# Mutating a minibinder against a BadM/Rrf2 family regulator

The target was a BadM/Rrf2 family transcriptional regulator from Gammaproteobacteria.

Target sequence: MQLTRFTDYALRTLIYLAGRPVQEKVALSYLAESFEMNLHHLNKVSQKLTQMGYLVSTRGKQGGISLARSPESISVGDVVRDMEPCLAAIDCDGIYCPIRSSCRLRGVLGKASQAFIRELDGVKLSDVSVTITDGQIPSVTL

Starting binder: DEDEEVEAFFEFIDENRGVLGTPKALLKMMGNFADQPTILKYYLEVKAFVDAKGENATFDEAMAVYERLRDEWRARRAAAQ

Predicted structure:
Amino acid sequence: MQLTRFTDYALRTLIYLAGRPVQEKVALSYLAESFEMNLHHLNKVSQKLTQMGYLVSTRGKQGGISLARSPESISVGDVVRDMEPCLAAIDCDGIYCPIRSSCRLRGVLGKASQAFIRELDGVKLSDVSVTITDGQIPSVTL
Amino acid sequence: DEDEEVEAFFEFIDENRGVLGTPKALLKMMGNFADQPTILKYYLEVKAFVDAKGENATFDEAMAVYERLRDEWRARRAAAQ
Repeated sequence: MQLTRFTDYALRTLIYLAGRPVQEKVALSYLAESFEMNLHHLNKVSQKLTQMGYLVSTRGKQGGISLARSPESISVGDVVRDMEPCLAAIDCDGIYCPIRSSCRLRGVLGKASQAFIRELDGVKLSDVSVTITDGQIPSVTL
Repeated sequence: DEDEEVEAFFEFIDENRGVLGTPKALLKMMGNFADQPTILKYYLEVKAFVDAKGENATFDEAMAVYERLRDEWRARRAAAQ
């Protein structure tokens, strides 16, 4: 199973922020350069993360992003559900099955996809982040 | 600039083609960029096609509509330079 780059960018952003001092703001342009991401892509990722309640965004020259919730309260499984357009093995609209009894494979794949998500539900952002004290990526100072 | 934002959108969709797989996933991903008016227009055109086909809409058909709109936009941009 492969995640979209949209979700990948979301997870990288959240993990980086979880490793920073509390309430430290980070400029989107700095993250885009540091992660070698297109700034337009990261901006849309950040907008959706803010909409979903993961980030706080402040506009302006001194602006940036920071976590809206503690890393201990952020489930990796929830982030994947919120950011992924479709978990290919779980819920792919448009799959036609002409014979219901022949769709046992869909049921098996559905169970596998649920197991994947259940594993991620047990993982908090704090479990996968590290404290960044001498990181290569400078932060926005308030 | 608006043209750079629209081009970045097309590049992003193209890069993720291999993992989208359904018309619904394509539309959800396009929707993440639809605060930009040109992208909103293209989102709504693909959505109208998918809604009209209903359960019979395939990813390849929805993607073909998207690709036609992308190619037309890129052609107009090239002609304006």

All structures and outcomes here were computed, and no affinity was measured.

## Ser for Ala8

With serine in place of the binder's Ala8, predicted affinity fell. Both residues lay against target His40 and hydrogen-bonded through their backbone to target His41. Elsewhere, binder Thr22 reached target Gly94, while binder Phe12 lost target Tyr9, hinting at a shifted fit. The starting design remained the parent.

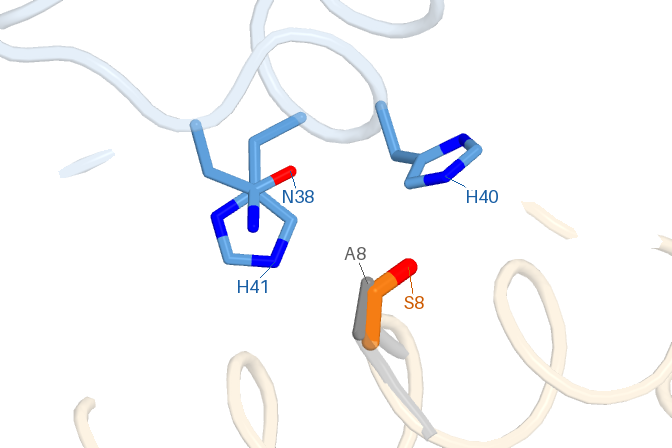
Serine in place of Ala8, with the old side chain gray, the new one orange and target Asn38, His40 and His41 blue. The close-ups each come from a single predicted structure, whose polar contacts are dashed; a bond that most other predictions lack is treated as absent in the text.

## Leu for Phe12, Tyr for Val19, Glu for Leu20

Leucine in place of Phe12, tyrosine in place of Val19 and glutamate in place of Leu20 were predicted to impair binding severely. The mutant had no reliable placement on the target. In the parent, Phe12 nestled among target Arg5, Phe6, Tyr9 and His41, Val19 met target Gln2 and Thr4, and Leu20 was peripheral. Losing the aromatic ring may have mattered, but no mutation was tested separately.

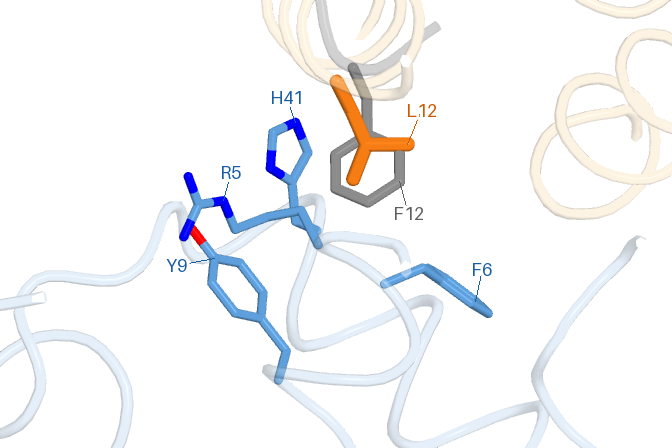
Leucine in place of Phe12, with target Arg5, Phe6, Tyr9 and His41.

## Arg for Glu5

Arginine in place of Glu5 came out behind in the prediction. Contact with target His40 survived, but a salt bridge to target Lys44 gave way to two neighboring positive charges, which probably repelled each other.

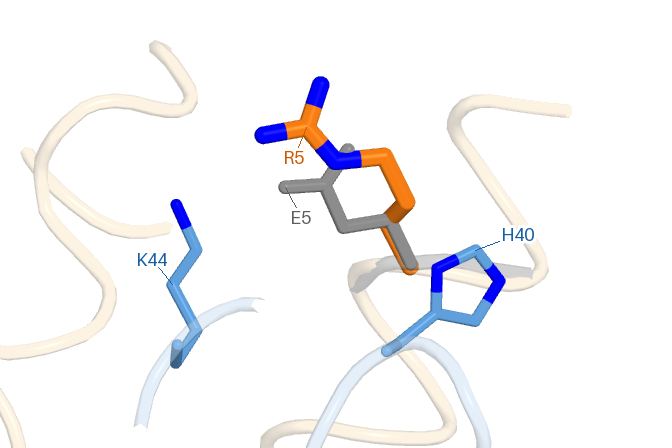
Arginine in place of Glu5, with target His40 and Lys44.

## Leu for Lys24, Thr for Lys28, Ser for Asn32

Given leucine in place of Lys24, threonine in place of Lys28 and serine in place of Asn32, the modelled interface deteriorated sharply. No dependable complex emerged. Lys24 had lacked a steady partner, but Lys28 had rested on target Pro85 and hydrogen-bonded to its backbone, while Asn32 had touched target Phe6 and bonded to target Lys48. The shorter replacements may have been unable to reach.

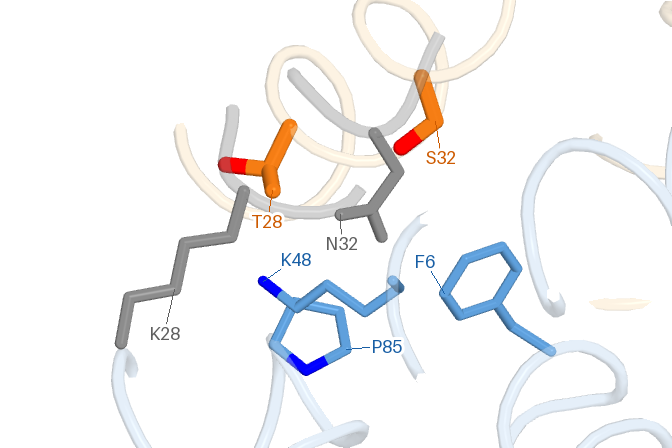
Serine in place of Asn32 and threonine in place of Lys28, with target Phe6, Lys48 and Pro85.

## Asn for Glu4, Gly for Glu15, Ile for Val19

Predicted affinity fell steeply with asparagine in place of Glu4, glycine in place of Glu15 and isoleucine in place of Val19. The binding position became uncertain. Glu4 had only grazed target His40, whereas Glu15 had formed a salt bridge with target Arg5. Glycine cannot form that bridge and tends to destabilize helices, though extra bulk beside target Gln2 and Thr4 could also have contributed.

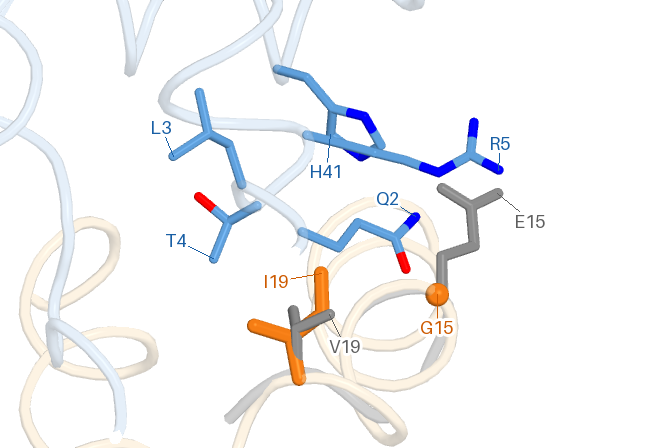
Isoleucine in place of Val19 and glycine in place of Glu15, with target Gln2, Leu3, Thr4, Arg5 and His41.

## Leu for Glu5, Glu for Asn16, Ser for Ala25

Leucine in place of Glu5, glutamate in place of Asn16 and serine in place of Ala25 were predicted to boost binding. This mutant became the parent.

Asn16 had hydrogen-bonded to the backbone of target Arg5. Glu16 kept that bond, added one to the backbone of target Phe6, and packed against target Thr4 and Arg5. A target helix begins here, and its exposed backbone NH groups plausibly suited a carboxylate.

Leu5 stayed on target His40 without the salt bridge to Lys44, and Ser25, like alanine, sat on target Pro85. Binder Glu15 and Phe33 gained packing against target Arg5 and Phe6, respectively. The improvement could not be assigned to one mutation.

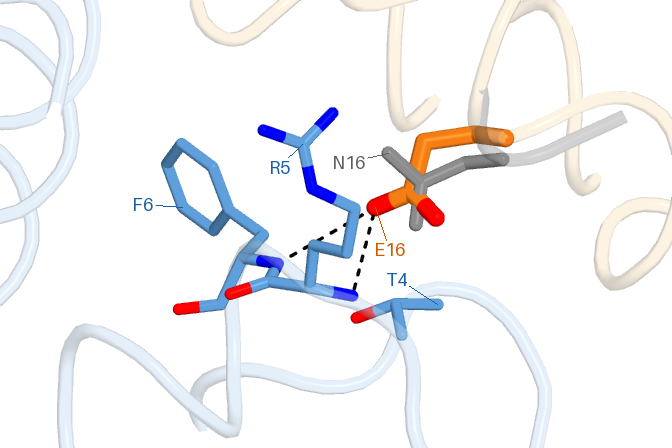
Glutamate in place of Asn16, with target Thr4, Arg5 and Phe6.

## Ser for Ala8, Ala for Glu45, Lys for Arg68

Serine in place of Ala8, alanine in place of Glu45 and lysine in place of Arg68 left predicted affinity about level, so the parent stayed. Ser8 preserved alanine's contacts with target His40 and His41, and the other positions had no steady partners. Serine's earlier cost thus seemed to depend on context.

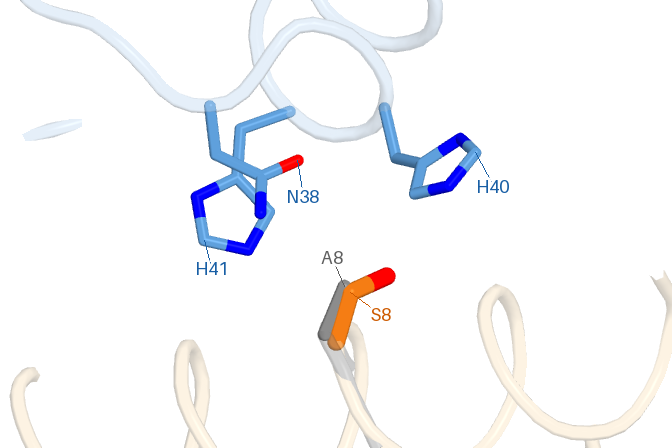
Serine in place of Ala8, with target Asn38, His40 and His41.

## Ser for Asp1, Glu for Gly18, Lys for Arg77

The modelled interface deteriorated with serine in place of Asp1, glutamate in place of Gly18 and lysine in place of Arg77. None of these positions steadily touched the target, before or after. However, binder Glu16 lost its bond to the target Phe6 backbone, suggesting an indirect effect.

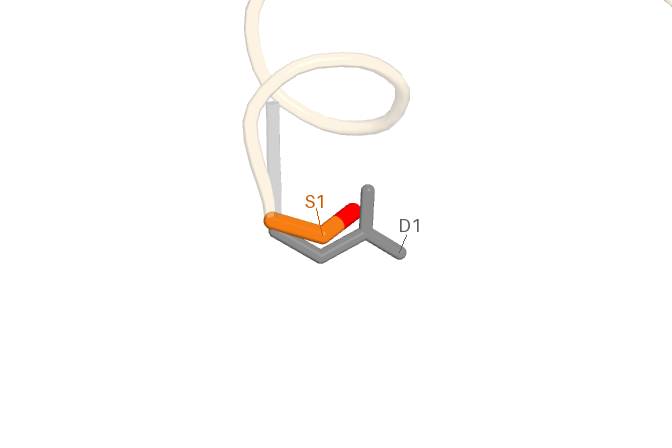
Serine in place of Asp1, with no target residue near enough to draw.

## Tyr for Phe12, Asn for Lys24, Tyr for Asn32

A mutant with tyrosine in place of Phe12, asparagine in place of Lys24 and tyrosine in place of Asn32 came out far behind in the prediction. It could not be placed reliably. Lys24 had merely brushed target Asp91 and Asp93, but Phe12 and Asn32 had both packed against target Phe6. An added hydroxyl at 12 or a bulky ring at 32 may have crowded that area.

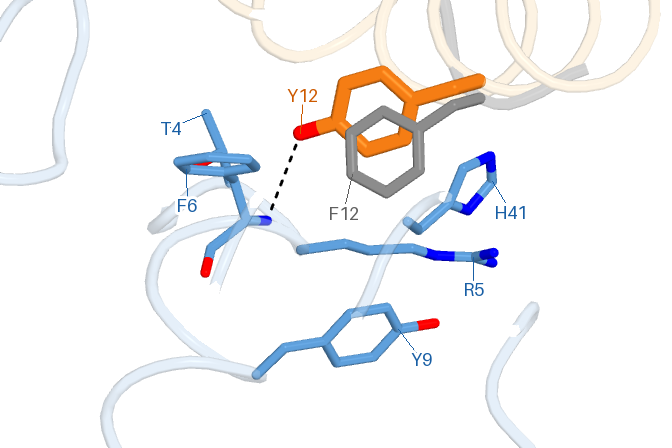
Tyrosine in place of Phe12, with target Thr4, Arg5, Phe6, Tyr9 and His41.

## Asp for Gln36

With aspartate in place of Gln36, predicted affinity rose, and the mutant became the parent. Neither version of this loop residue steadily touched the target, and binder Phe33 lost contact with target Phe6, so contacts did not explain the gain. Longer-range attraction to target Lys44 and Lys48 was one possibility.

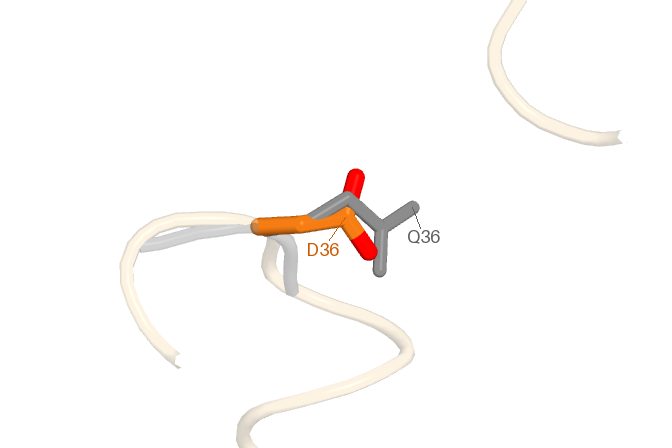
Aspartate in place of Gln36, with no target residue close enough to show.

## Gln for Glu4, Asp for Glu16, Ile for Leu20

Glutamine in place of Glu4, aspartate in place of Glu16 and isoleucine in place of Leu20 were predicted to diminish binding greatly. Position 4 still skimmed target His40, while position 20 lost its faint contact with target Pro85. Asp16 retained the packing and the bond to the target Arg5 backbone, but missed that of Phe6. This suggested, without isolating it, that glutamate's length mattered as well as its charge.

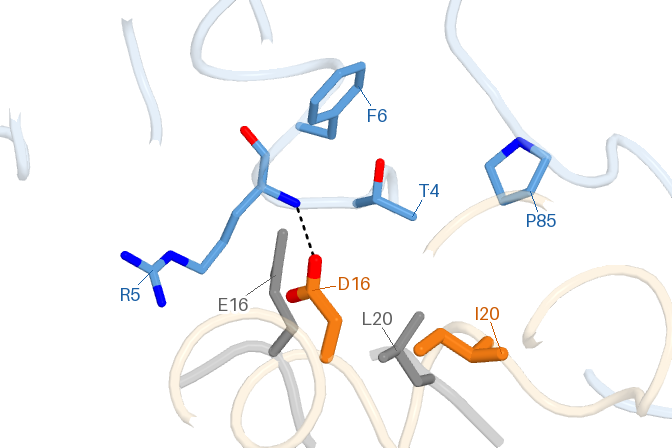
Aspartate in place of Glu16 and isoleucine in place of Leu20, with target Thr4, Arg5, Phe6 and Pro85.

## Arg for Lys24

Arginine in place of Lys24 made little difference to predicted binding and was not kept. In this parent, Lys24 formed a salt bridge with target Asp93. Arginine found no steady partner, so the bridge appeared dispensable.

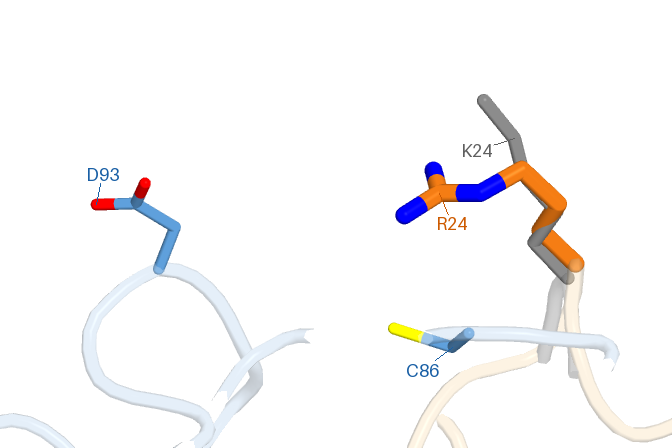
Arginine in place of Lys24, with target Cys86 and Asp93.

## Ile for Leu5, Gln for Lys24, His for Glu55

With isoleucine in place of Leu5, glutamine in place of Lys24 and histidine in place of Glu55, predicted affinity held roughly steady. Isoleucine, similar to leucine in size and hydrophobicity, also lay against target His40. Gln24 only brushed target Asp93, position 55 remained without a partner, and binder Phe33 regained target Phe6. The parent was retained.

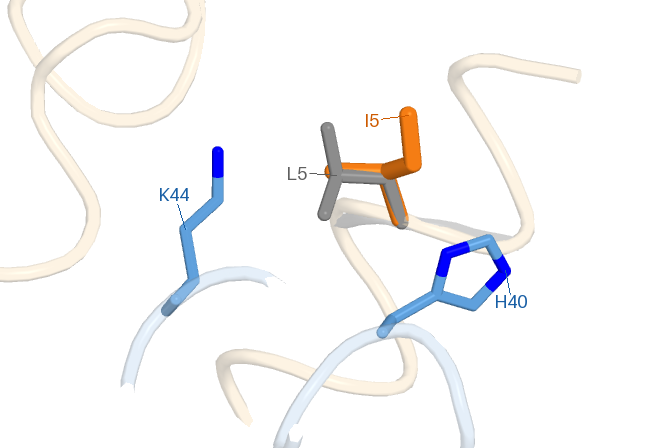
Isoleucine in place of Leu5, with target His40 and Lys44.

## Phe for Leu5, Tyr for Leu20, Leu for Lys24

Phenylalanine in place of Leu5, tyrosine in place of Leu20 and leucine in place of Lys24 were predicted to impair binding markedly. No trustworthy arrangement was found. Since losing the bridge to target Asp93 had been tolerated, larger rings near target His40 and Pro85 were plausible causes, although Leu24 could not be excluded.

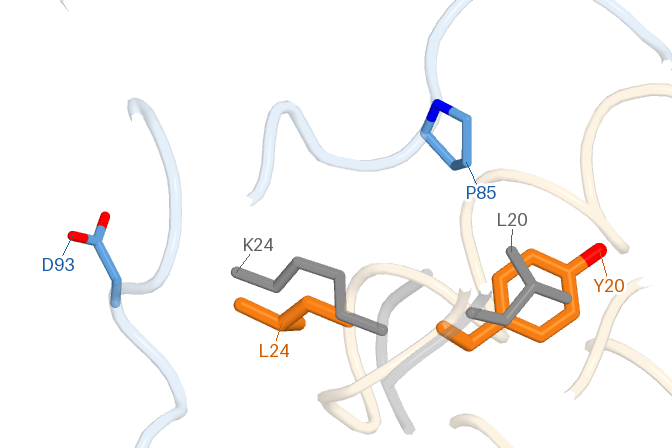
Tyrosine in place of Leu20 and leucine in place of Lys24, with target Pro85 and Asp93.

## Val for Ala8, Ala for Gly21, Ser for Asp35

Predicted affinity fell a long way with valine in place of Ala8, alanine in place of Gly21 and serine in place of Asp35. The mutant's position was unresolved. Valine added branching beside target His40 and His41, and serine could not reproduce Asp35's salt bridge with target Lys44. Gly21 had no steady partner, but replacing it might have strained its loop.

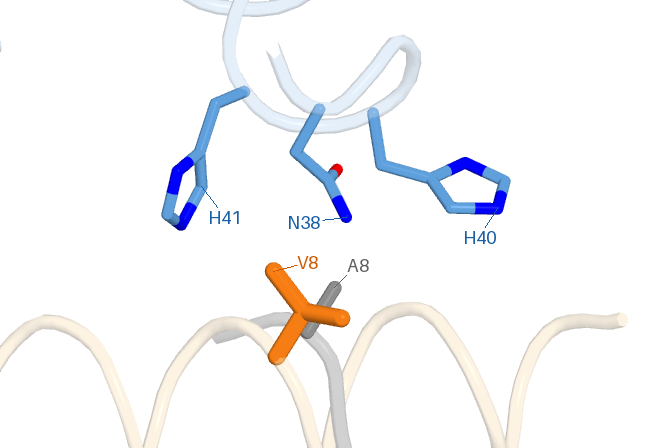
Valine in place of Ala8, with target Asn38, His40 and His41.

## Val for Ala8, Ser25 and Lys28

Valine in place of each of Ala8, Ser25 and Lys28 came out far behind in the prediction. No convincing complex formed. Valine is a relatively poor helix former, and all three sites were helical. It might also have crowded target His40 or Pro85, and could not supply Lys28's hydrogen bond.

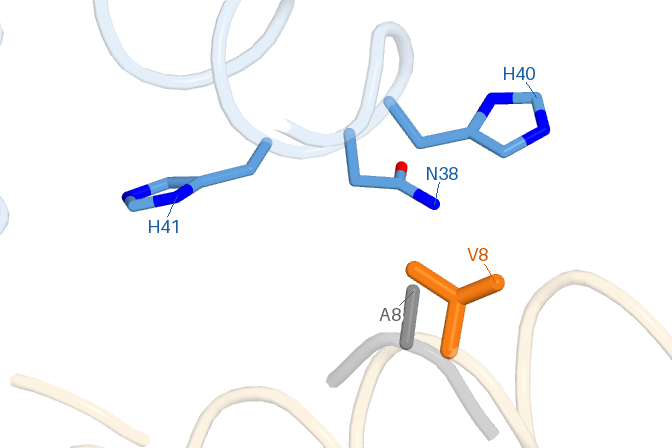
Valine in place of Ala8, beside target Asn38, His40 and His41.

## Asn for Ala8, His for Ser25, Val for Lys28

With asparagine in place of Ala8, histidine in place of Ser25 and valine in place of Lys28, the modelled interface deteriorated greatly. Asn8 kept alanine's contacts and added a hydrogen bond to target Asn38. His25 touched target Cys86 as well as Pro85, and binder Leu5 and Phe33 made new contacts with target His40. Val28 stayed on target Pro85 but lost the bond to its backbone. That loss or strain from larger residues may have outweighed the additions.

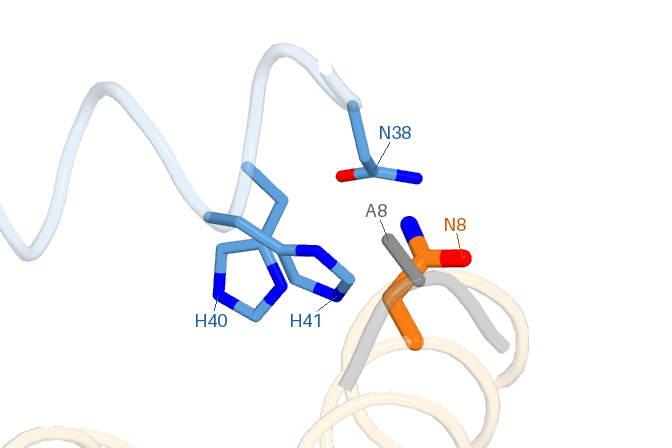
Asparagine in place of Ala8, with target Asn38, His40 and His41.

## The resulting design

The best design carried leucine in place of Glu5, glutamate in place of Asn16, serine in place of Ala25 and aspartate in place of Gln36. It came out far ahead of the start in the prediction, with a confidently modelled interface.

Best binder: DEDELVEAFFEFIDEERGVLGTPKSLLKMMGNFADDPTILKYYLEVKAFVDAKGENATFDEAMAVYERLRDEWRARRAAAQ

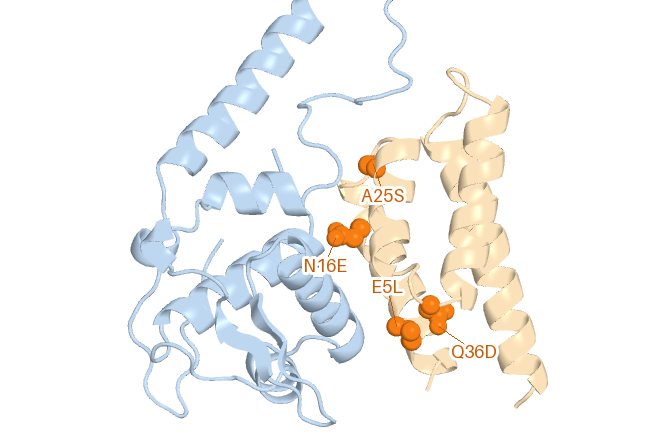
The whole complex, with the target pale blue, the binder pale orange and side chains differing from the start as orange spheres.

## What this target wants

The predictions favored keeping binder Phe12 among target Arg5, Phe6, Tyr9 and His41, with Glu16 reaching the backbone of target Arg5 and Phe6. Binder Glu15, Val19 and Met29 surrounded this patch. Beside target His40, they favored a small residue at binder position 8, preferably alanine, and accepted leucine or isoleucine at 5.

At target Pro85, the favored designs had a small residue at binder position 25 and a hydrogen-bonding lysine at 28. They paired binder Asn32 with target Lys48, set binder Phe33 and Asp35 against target Lys44, and preferred aspartate at 36. Binder position 24 tolerated arginine or glutamine.

The predictions discouraged positive charge at binder position 5, and combinations that enlarged position 8 beyond serine, shortened Glu16, or replaced Phe12, Lys28 or Asn32. Those combined mutants gave weaker evidence about individual residues than the single mutations did.